# A nanobody against the C-terminal surface of molybdopterin synthase

The surface covered by this nanobody lay mostly near the C-terminus of the molybdopterin synthase catalytic subunit from Micrococcales. It took in the end of a helix, a short strand and the tail of the chain, along with a neighbouring loop and helix.

Target sequence: MSEKSSPVPELVEGPEILSHIADTPIDAAPLEDFVLTPANGALVTFRGIVRNHDHGEAVSALEYQAHPEAERFLAEACATVAAETGLRIAAVHRTGPLAIGDTALVAAAAAPHRAEAFAACERLVEIVKQTVPIWKRQHLATGTTEWVGL

Starting nanobody: QVKLEESGGGLVQAGGSLRLSCAASERASGINNMAWFRQAPGAEREFVAVIWWIHGVTYYADSVKGRFTISRDNAKVTVYLQMNNLKREDTAVYFCAVARKGDNNPGVRAMSYWGQGTQVTVSS

Here is the predicted structure of the unmutated complex.
């Protein structure tokens, strides 16, 4: 493709995203630094944290698994929100074994004002949960050694 | 209430093919994924294949990769399982299942609705 449509907007002015599937603990600071610009006065960060219960049962350990294409779908989820809002959007999901209290997902959005930042972050988390093929297997505290899930 | 109706099971010789289908009886708003599971006598129900409804991406159990293909018809809210090169160990009751929107897990415990099952028997 050799056709440029417009001289200026093809630079880094449009919506930008940062997305990744990590097999190590997530550091939220790079995501927050990415979404912030001098024009943004509000930052919202969501952390999805491993709880000690799932579907009413106690959980002792879990593992997140991801479809081989999960990184592409996470990027698309971020891109969808960026296109809808015009904001910079970031998300990182962790895979592999996690313990109770570990962060599985960080989603971040920043905007000029708080209402926009909250709305974008909520929208992002919802799209990630609905569309990105990442799932968990759980070791229940009920004395079973079997993983729950696939 | 979503009702799931499987069809296409039967008796087939090893090496043959069958195509299963599963139709939802009504529009199933809020479907996250539809999946096929199977259960041989005396065994636990095991995952076979899944298709995530919103984007059509598929995932397969290792035992069926390359032989089975899951697909869908969005308008009919119907999922299909094309089963090629069938083996005796594929003999089982095959179940269609649906996970609701908001639950991206394709595992047996995440499924909200189950079909009645259709028998597949592979003879030597």
């Amino acid at each position: 493709m050799s056709e440029k449509s417009s001289p200026v907007p093809e630079l880094v002015e449009g919506p930008e995203i940062l997305s990744h599937i990590a097999d190590t603990p997530i550091d939220a600071a790079p995501l927050e630094d990415f979404v912030l610009t001098p024009a943004n006065g509000a930052l919202v960060t969501f952390r999805g944290i491993v709880r000690n219960h799932d579907h009413g049962e106690a959980v002792s350990a879990l593992e997140y698994q991801a479809h081989p294409e999960a990184e592409r779908f996470l990027a698309e989820a971020c891109a969808t929100v960026a296109a809808e809002t015009g904001l910079r959007i970031a998300a990182v999901h962790r895979t592999g074994p996690l313990a109770i209290g570990d962060t599985a997902l960080v989603a971040a959005a920043a905007a000029p004002h708080r209402a926009e930042a909250f709305a974008a972050c909520e929208r992002l988390v919802e799209i990630v949960k609905q569309t990105v093929p990442i799932w968990k297997r759980q070791h229940l505290a009920t004395g079973t050694t079997e993983w729950v899930g696939l | 209430q979503v009702k799931l109706e499987e069809s296409g099971g039967g008796l087939v010789q090893a090496g043959g093919s069958l195509r299963l289908s599963c139709a939802a009886s009504e529009r199933a708003s809020g479907i996250n994924n539809m999946a096929w599971f199977r259960q041989a006598p005396g065994a636990e129900r095991e995952f076979v294949a899944v298709i995530w409804w919103i984007h059509g991406v598929t995932y397969y159990a290792d035992s069926v990769k390359g032989r089975f293909t899951i697909s869908r018809d969005n308008a009919k809210v119907t999922v299909y399982l094309q089963m090629n090169n069938l083996k005796r160990e594929d003999t089982a009751v095959y179940f269609c299942a649906v996970a609701r929107k908001g639950d991206n897990n394709p595992g047996v415990r995440a499924m909200s609705y189950w079909g009645q099952g259709t028998q597949v028997t592979v003879s030597s």

Every structure here was predicted and every binding outcome computed from those predictions, with nothing measured. A script chose the edits and applied each set to the working design, meaning the best so far. Numbering runs sequentially along each chain and follows no antibody scheme.

## CDR2 at target Phe73, CDR3 along the tail

Trial 1 combined p.Val57Trp and p.Gly107Asn. Val57 in CDR2 had rested against target His67 and Phe73, while Gly107 in CDR3 grazed target Gly149. Judged against the starting design, the variant's predicted hold was far looser. No reliable pose emerged, perhaps because one or both larger side chains lacked room.

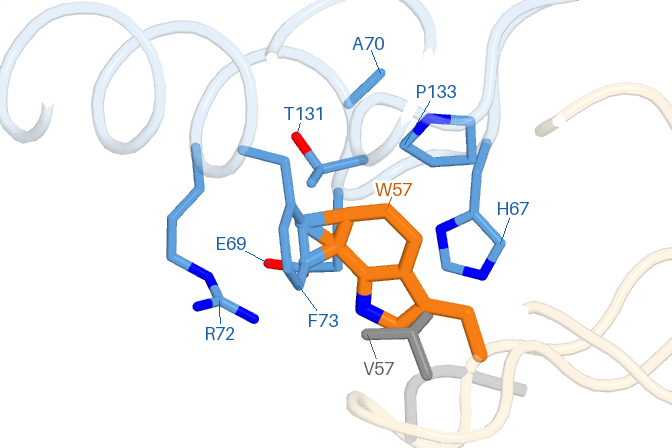
Edit p.Val57Trp, with the old side chain gray, the new one orange, and target residues including His67 and Phe73 blue. Only one of the repeated predictions is pictured each time, with dashes for its possible hydrogen bonds; the discussion ignores those that don't recur across predictions.

Trial 2 paired p.Val57Ala, at that same site, with p.Pro106Met, replacing a proline that lay against target Trp135. Checked in silico, it looked like an upgrade and became the working design. Ala57 still reached target His67 and Phe73, but Met106 found no lasting partner, and binder Asn104, Asn105 and Arg109 lost contacts. The contacts did not explain the gain.

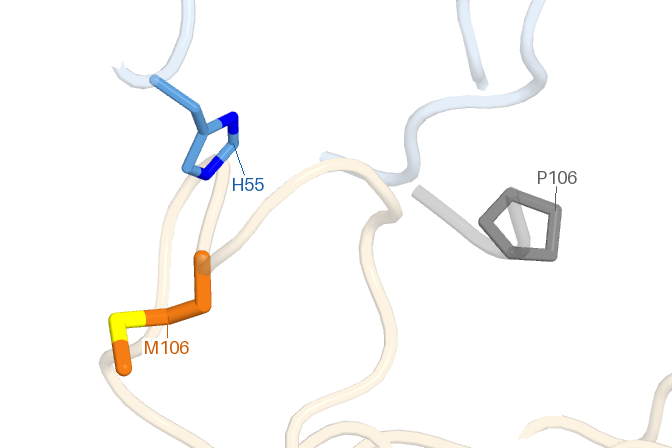
Edit p.Pro106Met with target His55, the old binder laid onto the new pose.

Trial 3 introduced p.Ala57Pro and p.Val108Ile. Ala57 had touched target His67 and Phe73, and Val108 had brushed target Val148. For this variant, predicted binding strength shrank sharply, and its placement was uncertain. Proline may have distorted the backbone beside binder Thr58, which hydrogen-bonded to target His67.

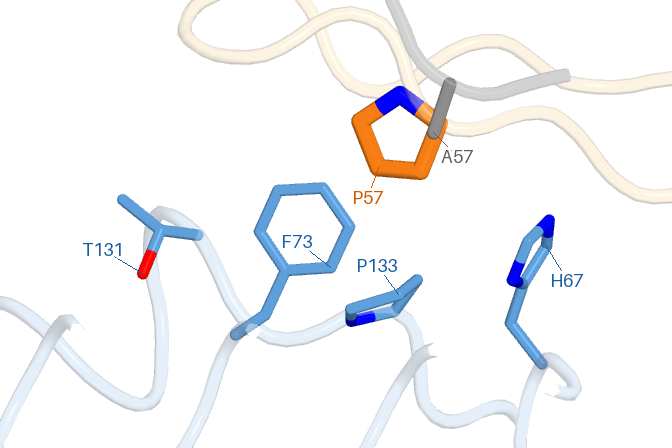
Edit p.Ala57Pro with target His67, Phe73, Thr131 and Pro133.

Trial 4 brought p.Asn32Gln, p.Met106Phe and p.Ala110Asp. Asn32 in CDR1 had hydrogen-bonded to the backbone of target Gln130; the other two had no stable contacts. When these were tried, binding rose, per the model, and all three were carried forward. Gln32 kept the bond and also leaned on that residue, Phe106 settled against target Trp135 and Leu150, and Asp110 met target Gly149. Binder Asn104 and Asn105 gained bonds to the backbones of target Val132 and Lys136, respectively. An aromatic ring bridging two hydrophobic side chains plausibly steadied CDR3, although no edit was isolated.

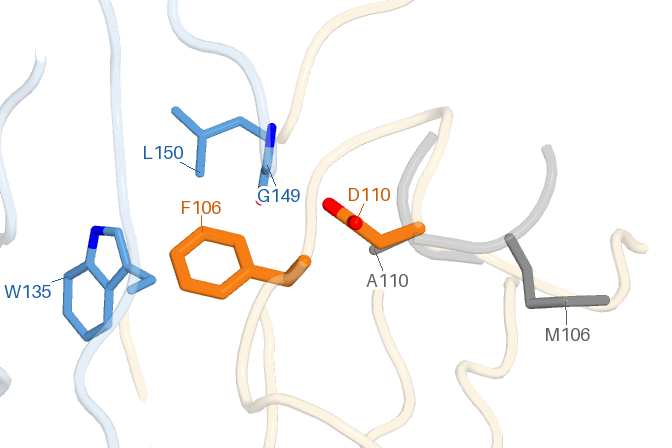
Edits p.Met106Phe and p.Ala110Asp with target Trp135, Gly149 and Leu150, the old binder laid onto the new pose.

Trial 5 made p.Ala57His, p.Gly102Gln and p.Asp110Leu. Ala57 had sat against target His67 and Phe73, Gly102 had skimmed target Lys129, and Asp110 had touched target Gly149. Carrying these edits, the nanobody was predicted to bind far worse than the working design. It had no dependable pose. Crowding at position 57 would fit the earlier tryptophan result, though either other edit could have contributed.

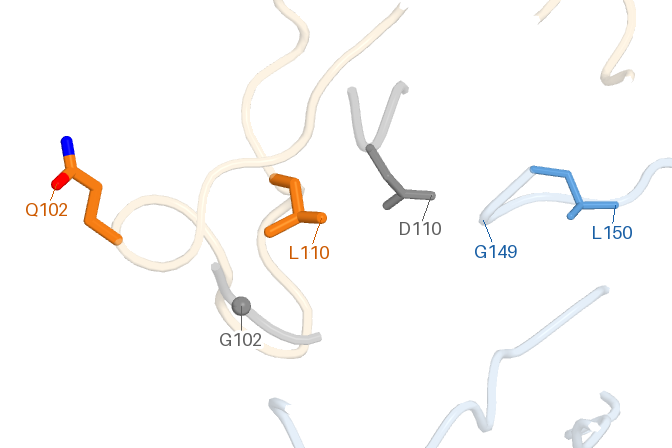
Edits p.Asp110Leu and p.Gly102Gln with target Gly149 and Leu150, the variant laid onto the earlier pose.

## Around target Trp135

Trial 6 combined p.His55Tyr and p.Phe106Trp. Binder His55 had contacted target Phe73 and Thr131 and hydrogen-bonded to the latter's backbone, while Phe106 spanned target Trp135 and Leu150. Against the working design, the modelled hold was much looser. No convincing pose remained. Both edits preserved aromatic character, which suggested that ring size or hydrogen-bond geometry mattered too.

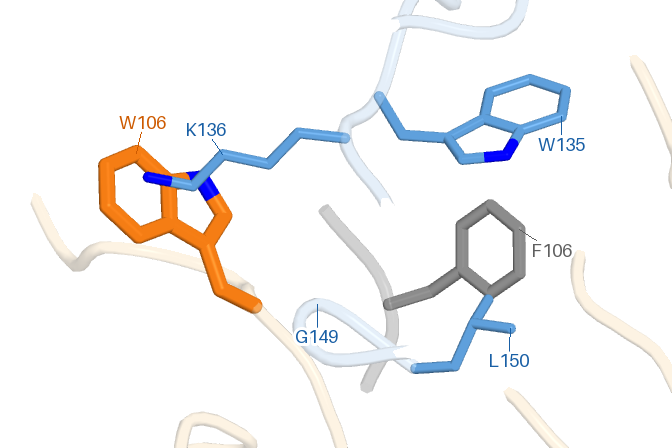
Edit p.Phe106Trp with target Trp135, Lys136, Gly149 and Leu150, the variant laid onto the earlier pose.

Trial 7 joined p.Asn105Ser to two reversions, p.Phe106Pro and p.Asp110Ala. Asn105 had bonded to the backbone of target Lys136 and, like Asp110, touched target Gly149; Phe106 had covered target Trp135 and Leu150. In silico, this looked like a large downgrade. Ser105 touched target Val148 without the bond, Pro106 reached only target Trp135, and Ala110 made no lasting contact. The shorter side chains probably gripped the strand and tail less fully.

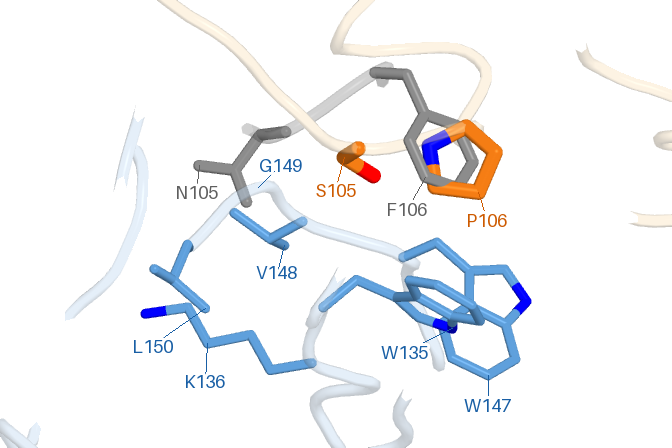
Edits p.Asn105Ser and p.Phe106Pro with target residues including Trp135, Lys136, Val148 and Leu150.

Trial 8 introduced p.Tyr59Ile and p.Gly107Pro. Tyr59 had lain against target Trp135, and Gly107 had just reached target Gly149 and Leu150. For this variant, computed binding strength shrank greatly. The nanobody shifted: Ile59 met target His67, framework Phe37 and Phe47 met target Trp147, and binder Gln32 and Asn104 lost their bonds to the target backbone. Removing the ring or stiffening CDR3 could have caused the move.

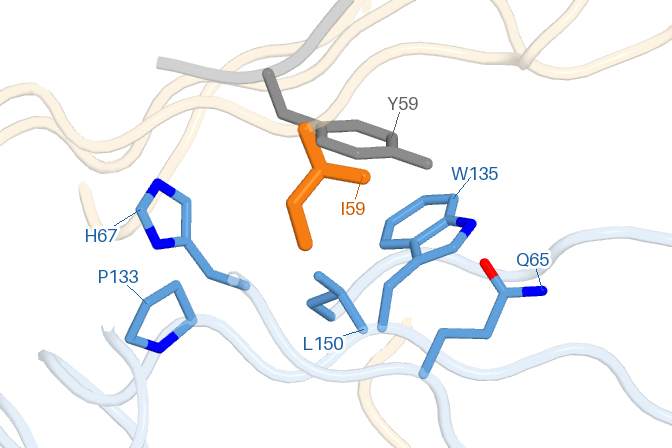
Edit p.Tyr59Ile with target residues including His67, Pro133 and Trp135.

## The helix end and the flanks of CDR3

Trial 9 paired p.Ile54Arg with p.Asn104Phe. Ile54 had rested on target Thr131, while Asn104 bonded to the backbones of target Lys129 and Val132 and touched Pro133. With this pair, binding dropped steeply, per the model. Arg54 contacted target Gln130 and Thr131, and Phe104 spread across target Lys129 through Pro133, but the hydrogen bonds from binder positions 32 and 104 disappeared. Broader contact apparently could not offset the lost bonds or the added charge.

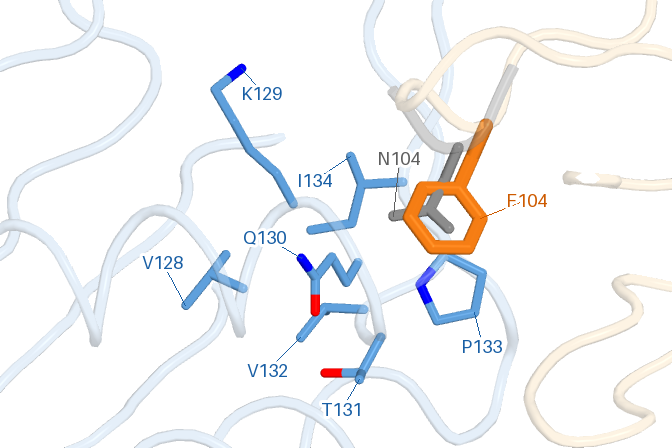
Edit p.Asn104Phe with target Val128 through Ile134.

Trial 10 made p.Tyr59Phe and p.Arg109His. Tyr59 had touched target Trp135, and Arg109 had formed a salt bridge with target Asp54 and a hydrogen bond to target His55. Carrying both, the nanobody was expected to bind like the working design, which stayed in place. Phe59 kept the aromatic contact, while His109 merely grazed target Val148. Neither the tyrosine hydroxyl nor the salt bridge seemed essential.

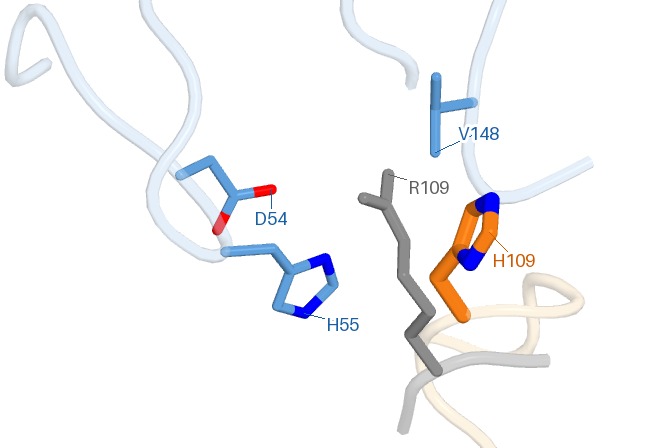
Edit p.Arg109His with target Asp54, His55 and Val148.

Trial 11 combined p.Gly107Asp and p.Asp110His. Gly107 had brushed target Gly149 and Leu150, and Asp110 had rested on the former. Judged against the working design, the predicted hold was looser. Asp107 touched target Trp147 but sat near target Glu146, where like charges may have repelled. His110 hydrogen-bonded to target His55, yet binder Asn105 lost its bond to target Lys136.

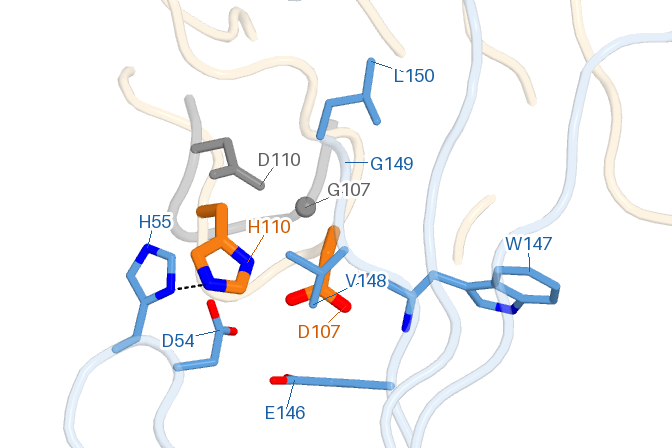
Edits p.Asp110His and p.Gly107Asp with target residues including Asp54, His55, Glu146 and Trp147.

Trial 12 brought p.His55Ile, p.Phe106Leu and p.Val108Phe. Binder His55 had bonded to the backbone of target Thr131, Phe106 had bridged target Trp135 and Leu150, and Val108 had shared a main-chain hydrogen bond with that leucine. Checked in silico, the set looked like a major downgrade. In a shifted pose, Ile55 touched target Phe73, Thr131 and Pro133 without bonding, Leu106 kept only target Leu150, and Phe108 had no consistent partner. Hydrophobic contact seemed a poor substitute for the directional bonds.

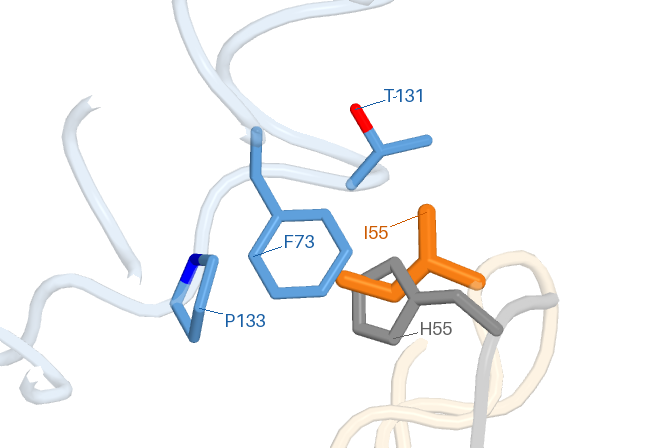
Edit p.His55Ile with target Phe73, Thr131 and Pro133.

Trial 13 introduced p.Asp103Tyr and p.Asp110Lys. Asp103 had made glancing contact with target Lys129, and Asp110 had lain against target Gly149. For this variant, predicted binding strength shrank substantially. Tyr103 found no stable contact, and although Lys110 formed a salt bridge with target Asp54, binder Asn104 left target Pro133 and binder Asn105 lost its bond to target Lys136. The new charge pair may have drawn CDR3 out of position.

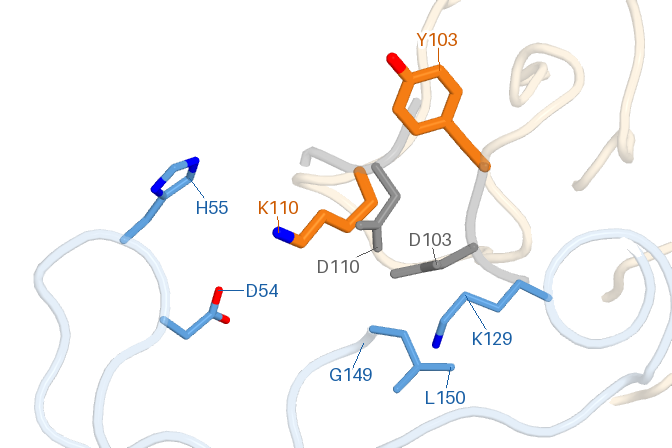
Edits p.Asp110Lys and p.Asp103Tyr with target residues including Asp54, Lys129 and Gly149.

## CDR1 and the centre of the interface

Trial 14 paired p.Gln32Tyr with p.Asn104Phe. Both old residues had bonded to the target backbone, Gln32 at Gln130 and Asn104 at Lys129 and Val132. When these were tried, modelled binding held about steady, and the working design was retained. Tyr32 preserved its bond, while Phe104 lay across target Gln130 through Pro133. Phenylalanine was thus tolerable here, pointing toward Arg54 or the lost position 32 bond as the trouble in trial 9, unless Tyr32 was compensating.

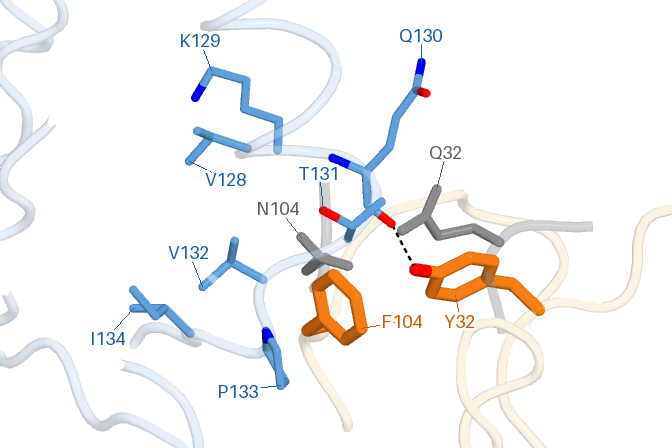
Edits p.Asn104Phe and p.Gln32Tyr with target Val128 through Ile134.

Trial 15 made p.Phe106Gly and p.Gly107His. Phe106 had covered target Trp135 and Leu150, with Gly107 lightly touching the target's tail. Carrying these edits, the nanobody was predicted to bind much worse than the working design. It could not be placed reliably, plausibly because a hydrophobic anchor had gone and bulk had appeared next door.

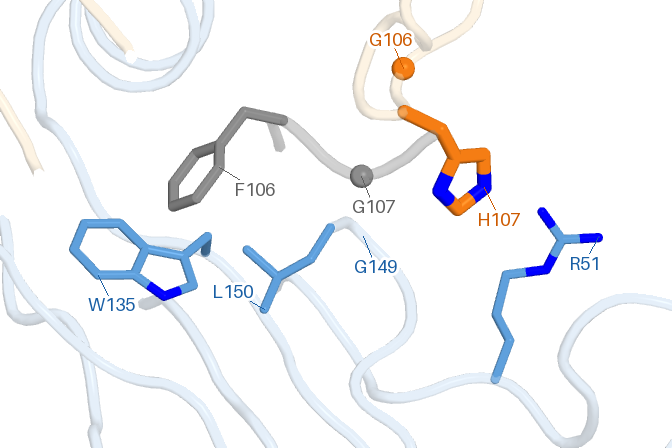
Edits p.Gly107His and p.Phe106Gly with target Arg51, Trp135, Gly149 and Leu150, the variant laid onto the earlier pose.

Trial 16 combined p.Gly30Lys and p.Asn33Leu, at CDR1 positions with no lasting target contact. Judged against the working design, the computed hold was firmer, and both edits were kept. Neither new residue engaged the target, but binder Gln32 added a bond to the backbone of target Lys129, and binder Asn105 traded packing against target Gly149 for Lys136. The benefit was presumably indirect, perhaps through the shape of CDR1, and could not be assigned to either edit.

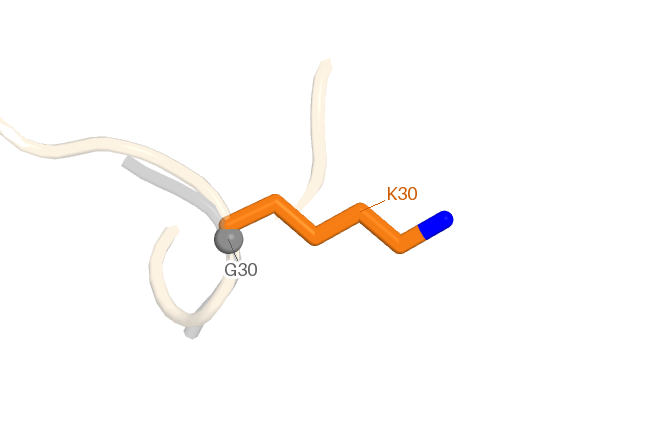
Edit p.Gly30Lys, with no target residue close enough to be drawn.

Trial 17 introduced p.Lys101Leu and p.Arg109Phe. In this working design, Lys101 had only skimmed target Gln130, and Arg109 target Val148. In silico, the pair looked like a severe downgrade. Leu101 pressed against target Gln130 and Phe109 against target Gly149 and Leu150, but the nanobody moved, and binder Gln32, Asn104 and Asn105 lost bonds to the target backbone. The new hydrophobic contacts may have favored a position that suited those bonds poorly.

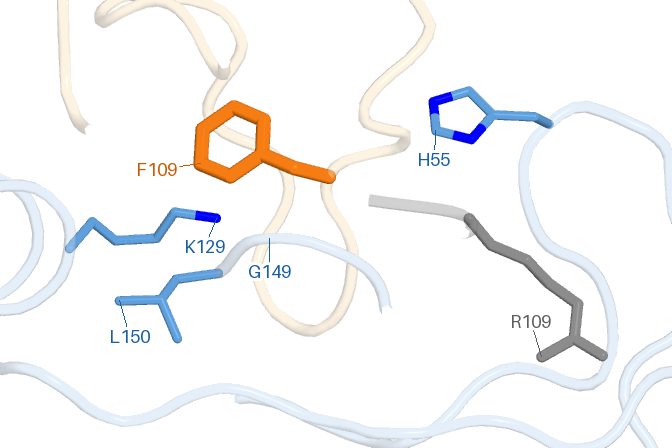
Edit p.Arg109Phe with target His55, Lys129, Gly149 and Leu150, the old binder laid onto the new pose.

Trial 18 brought p.Trp52Arg, p.His55Tyr and p.Asn105Asp. Trp52 had rested on target Pro133 and Trp135, while binder His55 and Asn105 bonded to the backbones of target Thr131 and Lys136, respectively. For this variant, expected binding strength shrank drastically, leaving no trustworthy pose. Any edit could have been responsible: arginine brought charge to a hydrophobic patch, tyrosine moved a hydrogen-bonding group, and aspartate lacked asparagine's donor.

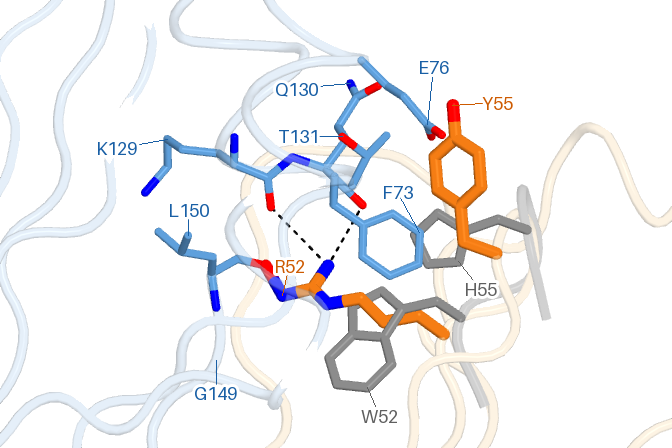
Edits p.Trp52Arg and p.His55Tyr with target residues including Phe73, Glu76, Gln130 and Thr131.

## The whole interface

The best design came from trial 16 and was predicted to bind far better than the start, with a confidently modelled interface. Its net edits were p.Gly30Lys, p.Asn32Gln, p.Asn33Leu, p.Val57Ala, p.Pro106Phe and p.Ala110Asp.

Final nanobody: QVKLEESGGGLVQAGGSLRLSCAASERASKIQLMAWFRQAPGAEREFVAVIWWIHGATYYADSVKGRFTISRDNAKVTVYLQMNNLKREDTAVYFCAVARKGDNNFGVRDMSYWGQGTQVTVSS

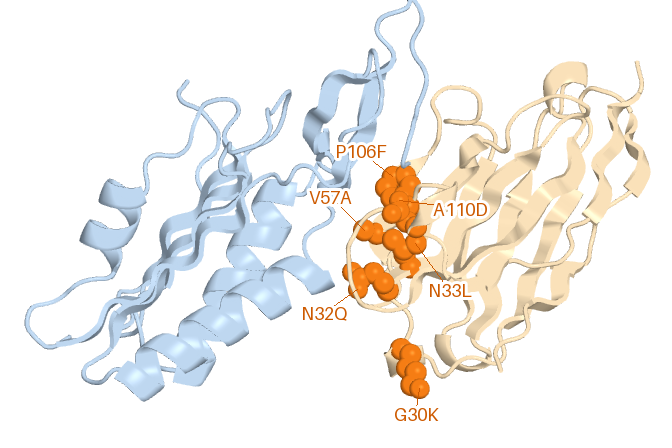
The final complex, with the target pale blue, the binder pale orange and side chains that differ from the start as orange spheres.

The predictions favored an aromatic cluster around target Trp135, formed by binder Trp52, tyrosine or phenylalanine at 59, and Phe106, which also reached target Leu150. Beside it, they favored a small residue at 57 against target Phe73 and the nonpolar Ile54 against target Thr131. They also favored side chains that hydrogen-bonded to the target's backbone: Gln32 to Lys129 and Gln130, His55 to Thr131, Asn104 to Val132, and Asn105 to Lys136. Tyr32 with Phe104 was an acceptable alternative, and Lys30 with Leu33 helped without steady contact.

Because edits always came in groups, the cautions remained inferences. The predictions disfavored variants with bulk or proline at binder position 57, arginine at 52 or 54, or replacements of binder His55, Asn105, Phe106, Gly107 or Asp110. They also disfavored adding salt bridges or hydrophobic contacts at the rim when those came at the cost of the bonds from binder positions 32 or 105 to the target backbone.